A phenylalanine on a helix, with leucines beside it and acidic residues nearby, is the landmark of this site on the polymerase nucleotidyl transferase domain-containing protein from Aminivibrio. The binder is an antibody Fv. All structures and binding outcomes here are computed predictions, not assay results.

Target: MTAQRPVEDKKTIFATLETVRNDLSTLGVVSIGLFGSFARGEQNDESDVDLLVEFEEEKRTFDNFMDLAFLLESLFGRKVEIITPEAMSPYILPTVLKEVELFHVAA

Starting antibody: VH: EVQLVESGGGLVQPGGSLRLSCAASGFTIDVHLLHWVRQSPGKGLEWVARILMVGNITRYADSVKGRFTISADTSKNTAYLQMNSLRAEDTAIYYCSRLPSSKTRDSSYWGQGTLVTVSS VL: DIQMTQSPILLSASVGDRVTITCRASQDISDYLAWYQQRTNGSPRLLIYSASSLASGVPSRFSGSRSGTDFTLTISSLQPEDIADYYCQQDLGLPLTFGAGTKVEIK

Folding the sequences together gives this model.
């Protein structure tokens, strides 16, 4: 099956993540948190996908971060913005945590 | 039934080239990581390359970087390993494999292997 | 690179014996370790993933454990069909690396 369109909503985002659990695990992903317009249902055709990603500490590397970004952009057909909890501004984090919806790789 | 079938091995002189194929059946490989691993008497099991099929995201062992290219054709459910500038130390049985992850994988698959012999 | 030091190289035991094979990682690899069996003229077969999880279809006499950077494969009661080579493999990072192998034979 060929993906022809950018993901339209968070339901599709979570369904897509389900198909790649093993690959996410290999890249060291523990969880992916969806936030921003897709989490609020306010996305449009130009919206990026905003993701809060937790890696296993030993696998939090530049290579894994970049491979994840390319994987998810290919799967979602959209630009992804990935940030880790360690890198997130303390001014923004409380707002993100109120709306974030989590995908746990080892569910 | 899940299968990985390697082909394209053979005898080649140093400096030569070969292209290995890994045909998958029983699952689609379009989003999954696929590895090439080789086995020789001198070095045992040695990881060679990895491709994440969506987007052709590739990684290589230092010993083959610049000489080998992993690729895939998802319409054929097949991965490839182009091997250039072959050396005697590249002599091995080459396997393609879907390796386990540490947290979620309930299966691992290896093909039967294809022999590459690099000799004068 | 992460070195996996496997011992013993050769193990001779009788049918019914408890057999223990060890691998030591050169650094902390968490539970990112797999064990494989390879029979003569065969391909590697997954026995254990995630250090201690039994792979599908593998007899319950096989088990894996971890203590720090030391990993153990145990066969609780050796059977004739267990004659094979055994390998550990770390899955923390690239390059993926394997132990040198343990040949198990019946004496």
């Amino acid at each position: 099956m060929t993906a022809q369109r950018p993901v339209e909503d968070k339901k599709t985002i979570f369904a897509t993540l389900e198909t790649v659990r093993n690959d996410l695990s290999t890249l060291g992903v523990v969880s992916i948190g969806l936030f921003g317009s897709f989490a609020r249902g306010e996305q449009n055709d130009e919206s990026d996908v905003d993701l809060l990603v937790e890696f296993e500490e030993e696998k939090r590397t530049f290579d894994n971060f970049m491979d994840l970004a390319f994987l998810l952009e290919s799967l979602f057909g959209r630009k992804v913005e990935i940030i880790t909890p360690e890198a997130m501004s303390p001014y923004i984090l409380p707002t993100v945590l109120k709306e974030v919806e989590l995908f746990h790789v080892a569910a | 039934e899940v299968q990985l079938v390697e082909s394209g091995g053979g005898l080649v002189q140093p400096g030569g080239s070969l292209r290995l194929s890994c045909a998958a059946s029983g699952f689609t490989i379009d989003v999954h990581l696929l590895h090439w691993v080789r086995q020789s008497p001198g070095k045992g099991l040695e990881w060679v390359a990895r491709i994440l099929m969506v987007g052709n995201i590739t990684r290589y062992a230092d010993s083959v970087k610049g000489r080998f290219t992993i690729s895939a054709d998802t319409s054929k459910n097949t991965a490839y390993l182009q091997m250039n500038s072959l050396r005697a130390e590249d002599t091995a049985i080459y396997y393609c494999s879907r390796l386990p992850s540490s947290k979620t994988r309930d299966s691992s698959y290896w093909g039967q292997g294809t022999l590459v012999t690099v000799s004068s | 690179d992460i070195q996996m030091t496997q011992s013993p190289i050769l193990l001779s035991a009788s049918v019914g014996d408890r057999v223990t094979i060890t691998c030591r990682a050169s650094q902390d690899i968490s539970d990112y370790l797999a064990w494989y069996q390879q029979r003569t003229n065969g391909s590697p077969r997954l026995l254990i993933y995630s250090a201690s999880s039994l792979a599908s279809g593998v007899p319950s006499r096989f088990s894996g454990s971890r203590s720090g950077t030391d990993f153990t494969l145990t066969i609780s009661s050796l059977q004739p069909e267990d004659i094979a080579d055994y390998y550990c493999q770390q899955d923390l990072g690239l390059p993926l690396t394997f132990g040198a192998g343990t040949k198990v034979e019946i004496k």

Antibody residues are marked VH or VL and numbered sequentially along each chain. Each design is made from, and compared with, the baseline: the best antibody so far.

## Design 1

VH R50 forms a salt bridge with target D67, and VH I57 rests against target D67, F70 and L71. Following VH R50->N and I57->Q, how does binding compare with the baseline?

Prediction: It binds far worse, with no reliable pose. Losing a complementary charge, a hydrophobic contact or both could be responsible.

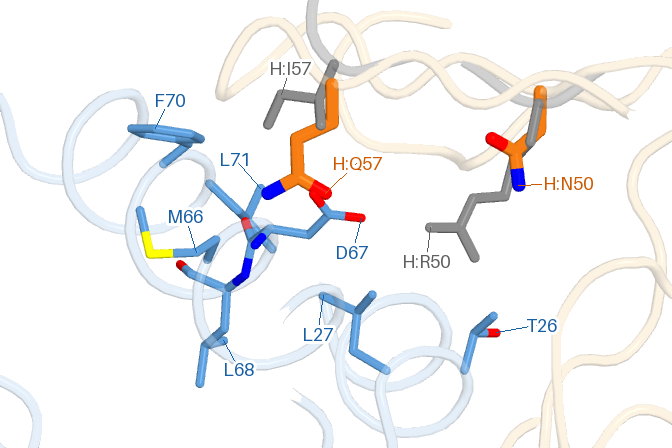
VH R50->N and I57->Q are overlaid on the earlier pose, with old side chains gray, new ones orange and target residues, including D67, F70 and L71, blue. Each close-up shows one of several predicted models, with close polar atoms joined by dashes; the description keeps to bonds found in a majority of the models.

## Design 2

VH L99 grazes target N22, while VL L92 lies against target E58 and K59. Do VH L99->K and VL L92->F help or hurt?

Prediction: They hurt badly, leaving the antibody's placement uncertain. The lysine may be costly to bury, or the rigid ring may not fit where leucine does.

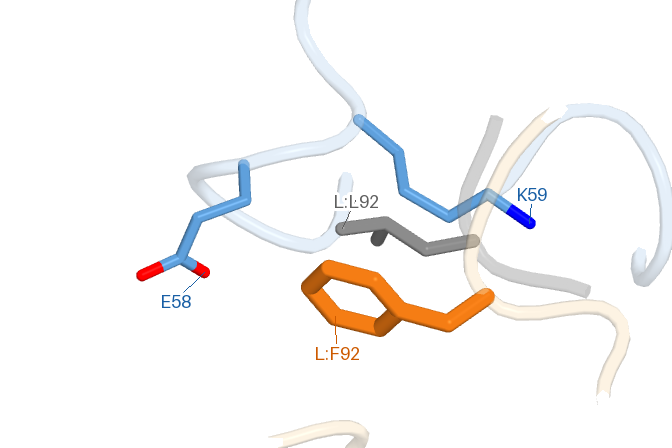
VL L92->F is shown beside target E58 and K59.

## Design 3

VH H32 brushes target T19 and D23, and VH L33 contacts target D23 and T26. What is the expected effect of VH H32->L and L33->I?

Prediction: Essentially none, so the baseline stays. VH I33 keeps leucine's contacts, as seems reasonable for a similar side chain. VH L32 finds no steady partner, and VH L52 loses contact with target D23.

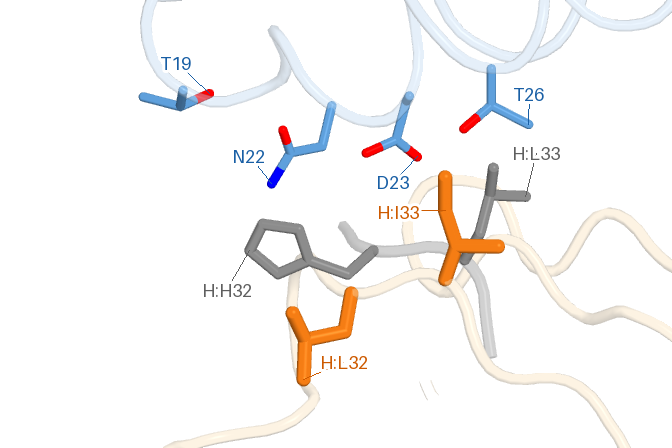
VH H32->L and L33->I appear with target T19, N22, D23 and T26.

## Design 4

Neither VH V31 nor VL S30 touches the target consistently. What do VH V31->G and VL S30->W do to affinity?

Prediction: They raise it, and both join the baseline. VL W30 packs against target E58, VH G31 lightly touches target T19, V20 and D23, and VH H32 gains a hydrogen bond to target N22. The broad ring may add contact surface while glycine lets its loop approach more closely; their contributions cannot be separated.

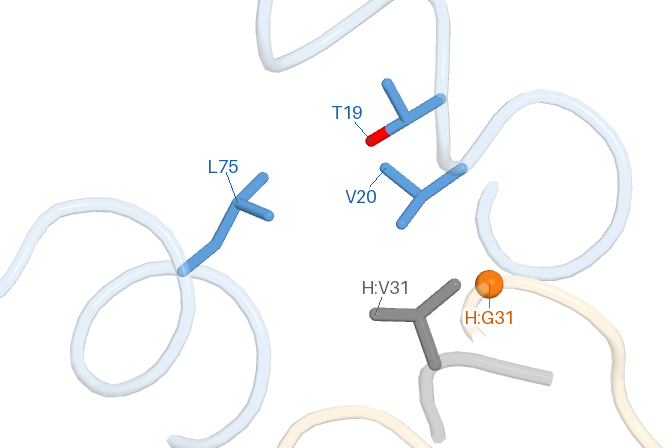
VH V31->G is shown near target T19, V20 and L75.

## Design 5

VH L33 now rests on target T26, while VH R105 has no steady contact. Does binding get worse or better with VH L33->F and R105->G?

Prediction: Much worse, most likely. VH F33 meets target D23, T26 and L27 and makes a backbone hydrogen bond to D23. However, VH H32 loses its bond to target N22, and VH L52 trades target D23 and L27 for L71. These mixed changes do not clearly explain so large a drop.

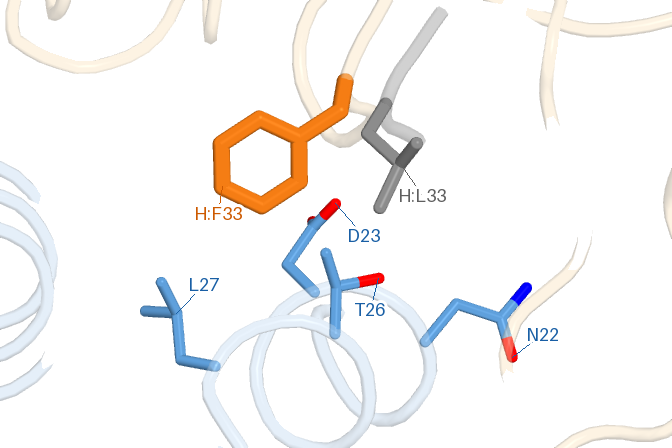
VH L33->F appears with target N22, D23, T26 and L27.

## Design 6

VH G31 skims target T19, V20 and D23, and VL L92 contacts target E58. Do VH G31->L and VL L92->F give better affinity than the baseline has?

Prediction: No, far poorer affinity, with no dependable pose. Both designs containing VL F92 fare badly, which casts suspicion on the ring, but VH L31 could also crowd the target.

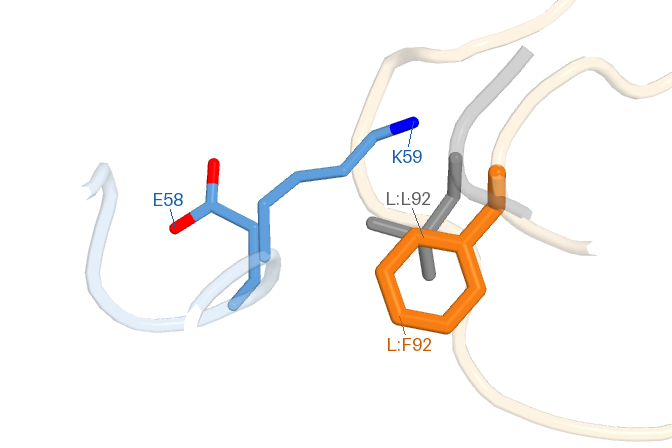
VL L92->F is drawn with target E58 and K59.

## Design 7

VL W30 lies against target E58. VL Y32 contacts target E56 and K59, hydrogen-bonding to the former. Following VL W30->S and Y32->D, how does binding compare with the baseline?

Prediction: It binds far worse and cannot be placed reliably. Two aromatic surfaces disappear, and the new aspartate may be repelled by the target's glutamates.

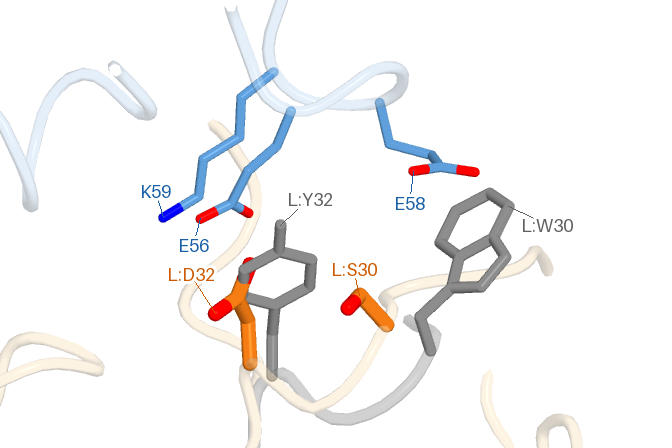
VL W30->S and Y32->D appear beside target E56, E58 and K59.

## Design 8

VH I29 has no steady target partner, and VH L33 sits against target T26. Do VH I29->S and L33->F help or hurt?

Prediction: They help, and both are carried forward. VH F33 spans target D23, T26 and L27, while VH S29 grazes target N22. Hydrogen bonds form from VH R59 to the target D63 backbone and from VL Y32 to target E58, while those from VH H32 to target N22 and VH G55 to target S74 disappear. Since the same ring appears in Design 5, its value probably depends on the accompanying residues.

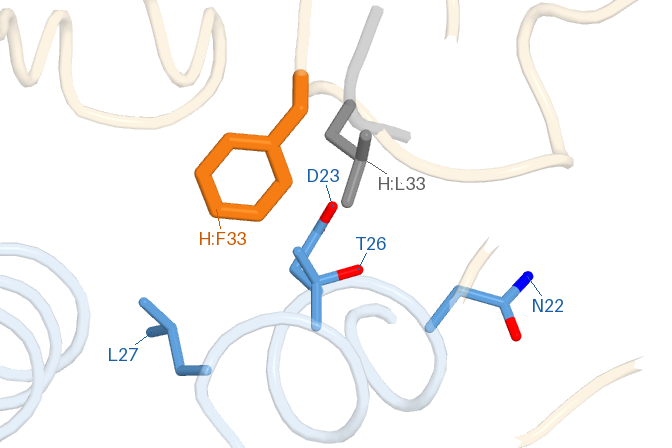
VH L33->F is shown among target N22, D23, T26 and L27.

## Design 9

VH R59 forms salt bridges with target D63 and D67 and hydrogen-bonds to the D63 backbone. VL W30 contacts target E58. What is the expected effect of VH R59->H and VL W30->Q?

Prediction: Greatly diminished binding, with no trustworthy pose. Histidine, shorter and mostly neutral, probably cannot bridge both aspartates, and glutamine lacks tryptophan's broad face. Either loss could dominate.

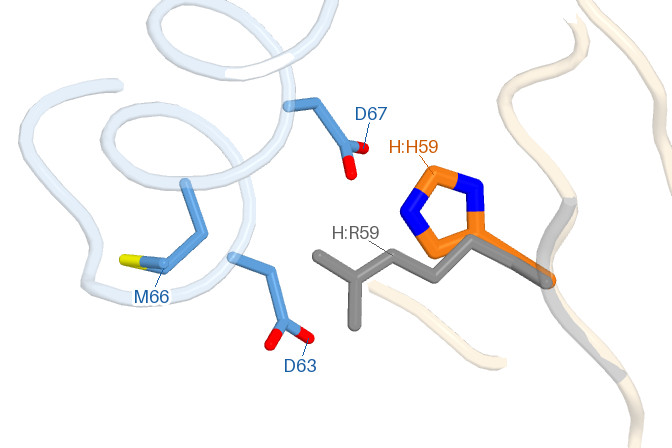
VH R59->H is overlaid on the earlier pose near target D63, M66 and D67.

## Design 10

VH R105 makes no consistent contact with the target. What does VH R105->G do to affinity?

Prediction: It raises it, and the replacement is kept. Glycine has no steady partner either, so contacts do not explain the gain; a change in loop flexibility might. This antibody differs from Design 5 only by VH I29->S, so that serine accounts for the large predicted gap between them.

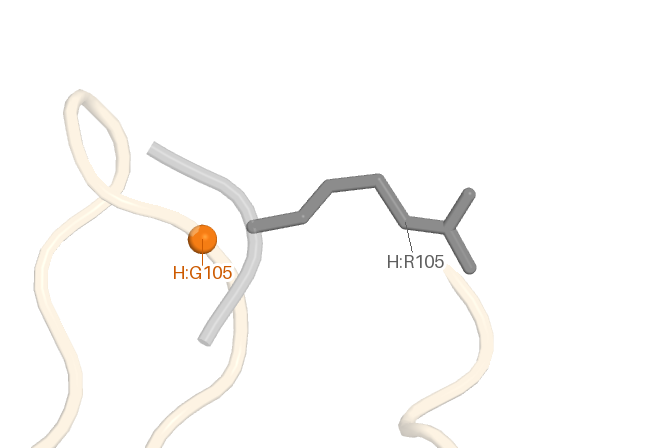
VH R105->G is shown with the old binder laid onto the new pose and no target residue close enough to draw.

## Design 11

VH V54 nestles against target L71 and L75, and VL D91 makes a backbone hydrogen bond to target K59. Does binding get worse or better with VH V54->N and VL D91->E?

Prediction: Far worse, most likely, and the pose is uncertain. A polar amide may suit the two leucines poorly, while the longer glutamate could disturb its own loop.

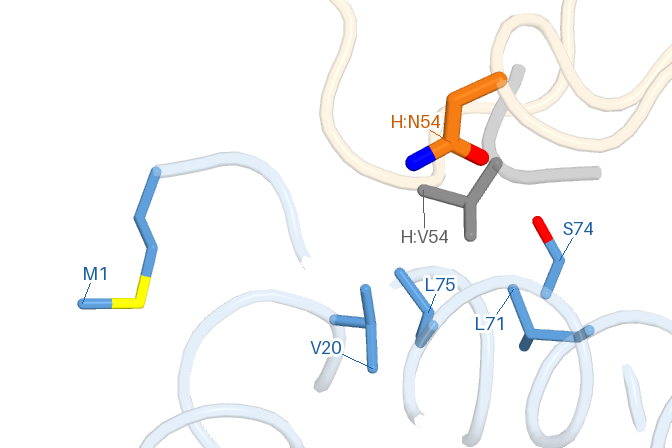
VH V54->N appears near target V20, L71, S74 and L75.

## Design 12

VH L52 contacts target L27, and VH G55 makes a backbone hydrogen bond to target S74. Do VH L52->E and G55->E give better affinity than the baseline has?

Prediction: No, much poorer affinity, and no convincing pose emerges. Two negative charges probably suit this acidic and hydrophobic surface badly, and losing glycine may strain the turn.

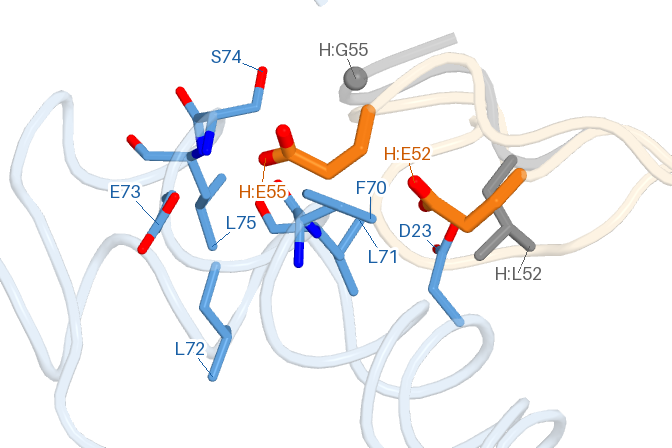
VH L52->E and G55->E are overlaid on the earlier pose near target D23, F70, L71, S74 and L75.

## Design 13

VH L52 rests against target L27, and VH T104 against target N22. Following VH L52->I and T104->V, how does binding compare with the baseline?

Prediction: It binds better, and both replacements are kept. VH I52 only brushes target D23 and L71, VH V104 stays on target N22, and VH S101 gains packing against target T26. Valine keeps threonine's shape without a hydroxyl to desolvate, and isoleucine's branching may let its neighbours settle. Neither can be credited alone.

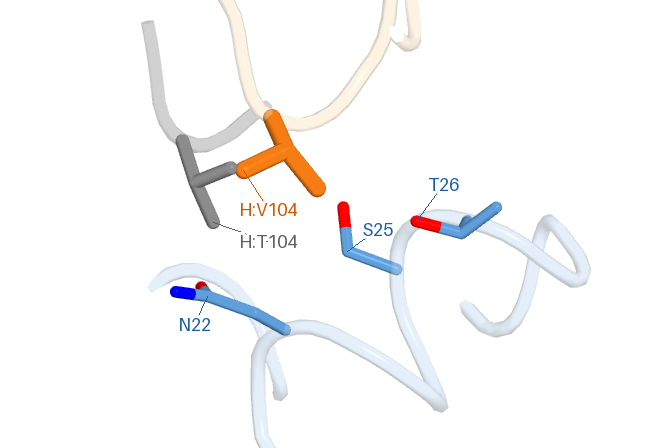
VH T104->V is shown near target N22, S25 and T26, with the old binder laid onto the new pose.

## Design 14

VH G31 lightly touches target N22 and D23, while VH F33 covers target D23, T26 and L27. Do VH G31->V and F33->L help or hurt?

Prediction: They hurt greatly, and the pose shifts. VH L33 keeps target D23 and T26 but misses L27, and VH V31 has no steady contact. Hydrogen bonds from VH S29 to target N22 and VH H32 to target D23 vanish. The glycine and ring together may seat this loop against the helix.

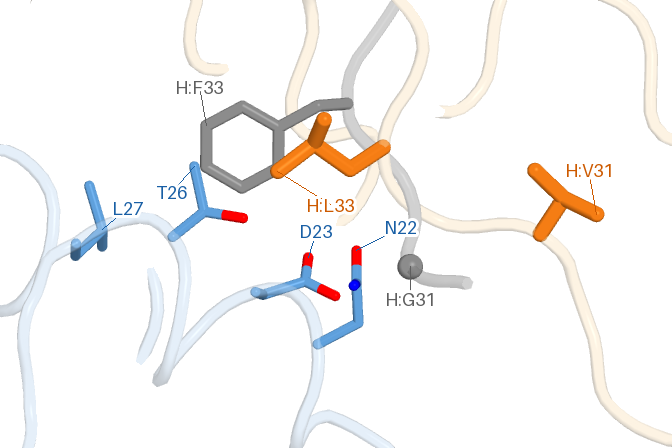
VH G31->V and F33->L appear with target N22, D23, T26 and L27.

## Design 15

VH I52 makes only glancing contact with target D23 and L71. What is the expected effect of VH I52->M?

Prediction: Greatly diminished binding. VH M52 packs against target D67 and L71, but VH I57 loses those same contacts, suggesting that the longer side chain displaces its neighbour. VH K103 also loses packing against target S25. New contacts from VH V104 to target S25 and VL Y32 to target E56 apparently do not compensate.

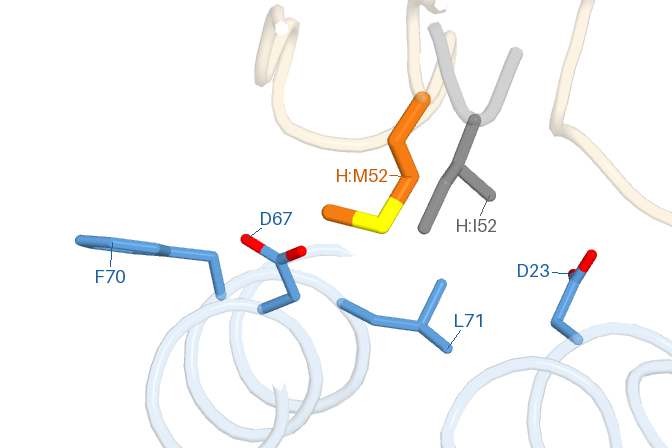
VH I52->M is drawn with target D23, D67, F70 and L71.

## What the predictions favor

Design 13 is the best overall, with a confidently modelled interface and far better predicted binding than the start. It carries VH I29->S, V31->G, L33->F, L52->I, T104->V and R105->G, plus VL S30->W.

Final antibody: VH: EVQLVESGGGLVQPGGSLRLSCAASGFTSDGHFLHWVRQSPGKGLEWVARIIMVGNITRYADSVKGRFTISADTSKNTAYLQMNSLRAEDTAIYYCSRLPSSKVGDSSYWGQGTLVTVSS VL: DIQMTQSPILLSASVGDRVTITCRASQDIWDYLAWYQQRTNGSPRLLIYSASSLASGVPSRFSGSRSGTDFTLTISSLQPEDIADYYCQQDLGLPLTFGAGTKVEIK

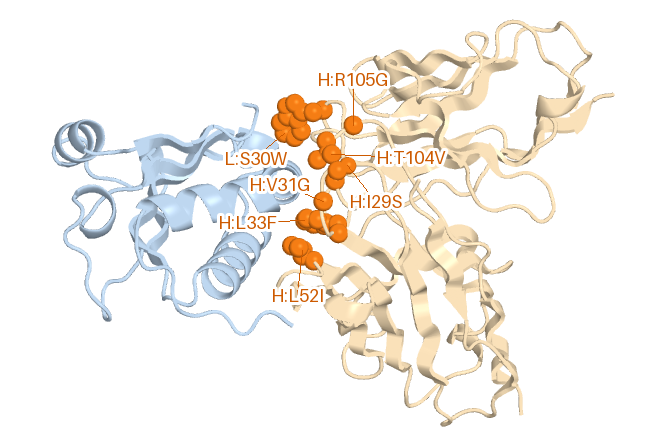
The final complex is shown with the target pale blue, the antibody pale orange and side chains that differ from the start as orange spheres.

The predictions favor long, positive side chains facing the target's acids: VH R50 at target D67, VH R59 at target D63 and D67, and VH K103 at target E56. Around target F70, L71 and L75, they favor branched hydrophobic residues, namely VH I52, V54 and I57.

Along target N22 to L27, the preferred combination is small VH S29 and G31, hydrogen-bonding VH H32, aromatic VH F33 and compact VH V104, with glycine at VH 105. At target E58 and K59, it is aromatic VL W30 and Y32, supported by backbone hydrogen bonds from VL D91 and L92.

The predictions argue against methionine at VH 52, and against keeping VH I29 alongside VH F33 and G105. Less certainly, because these replacements come in pairs, they disfavor new acids facing the target, polar residues on its hydrophobic patch, phenylalanine at VL 92 and removal of the salt-bridging arginines.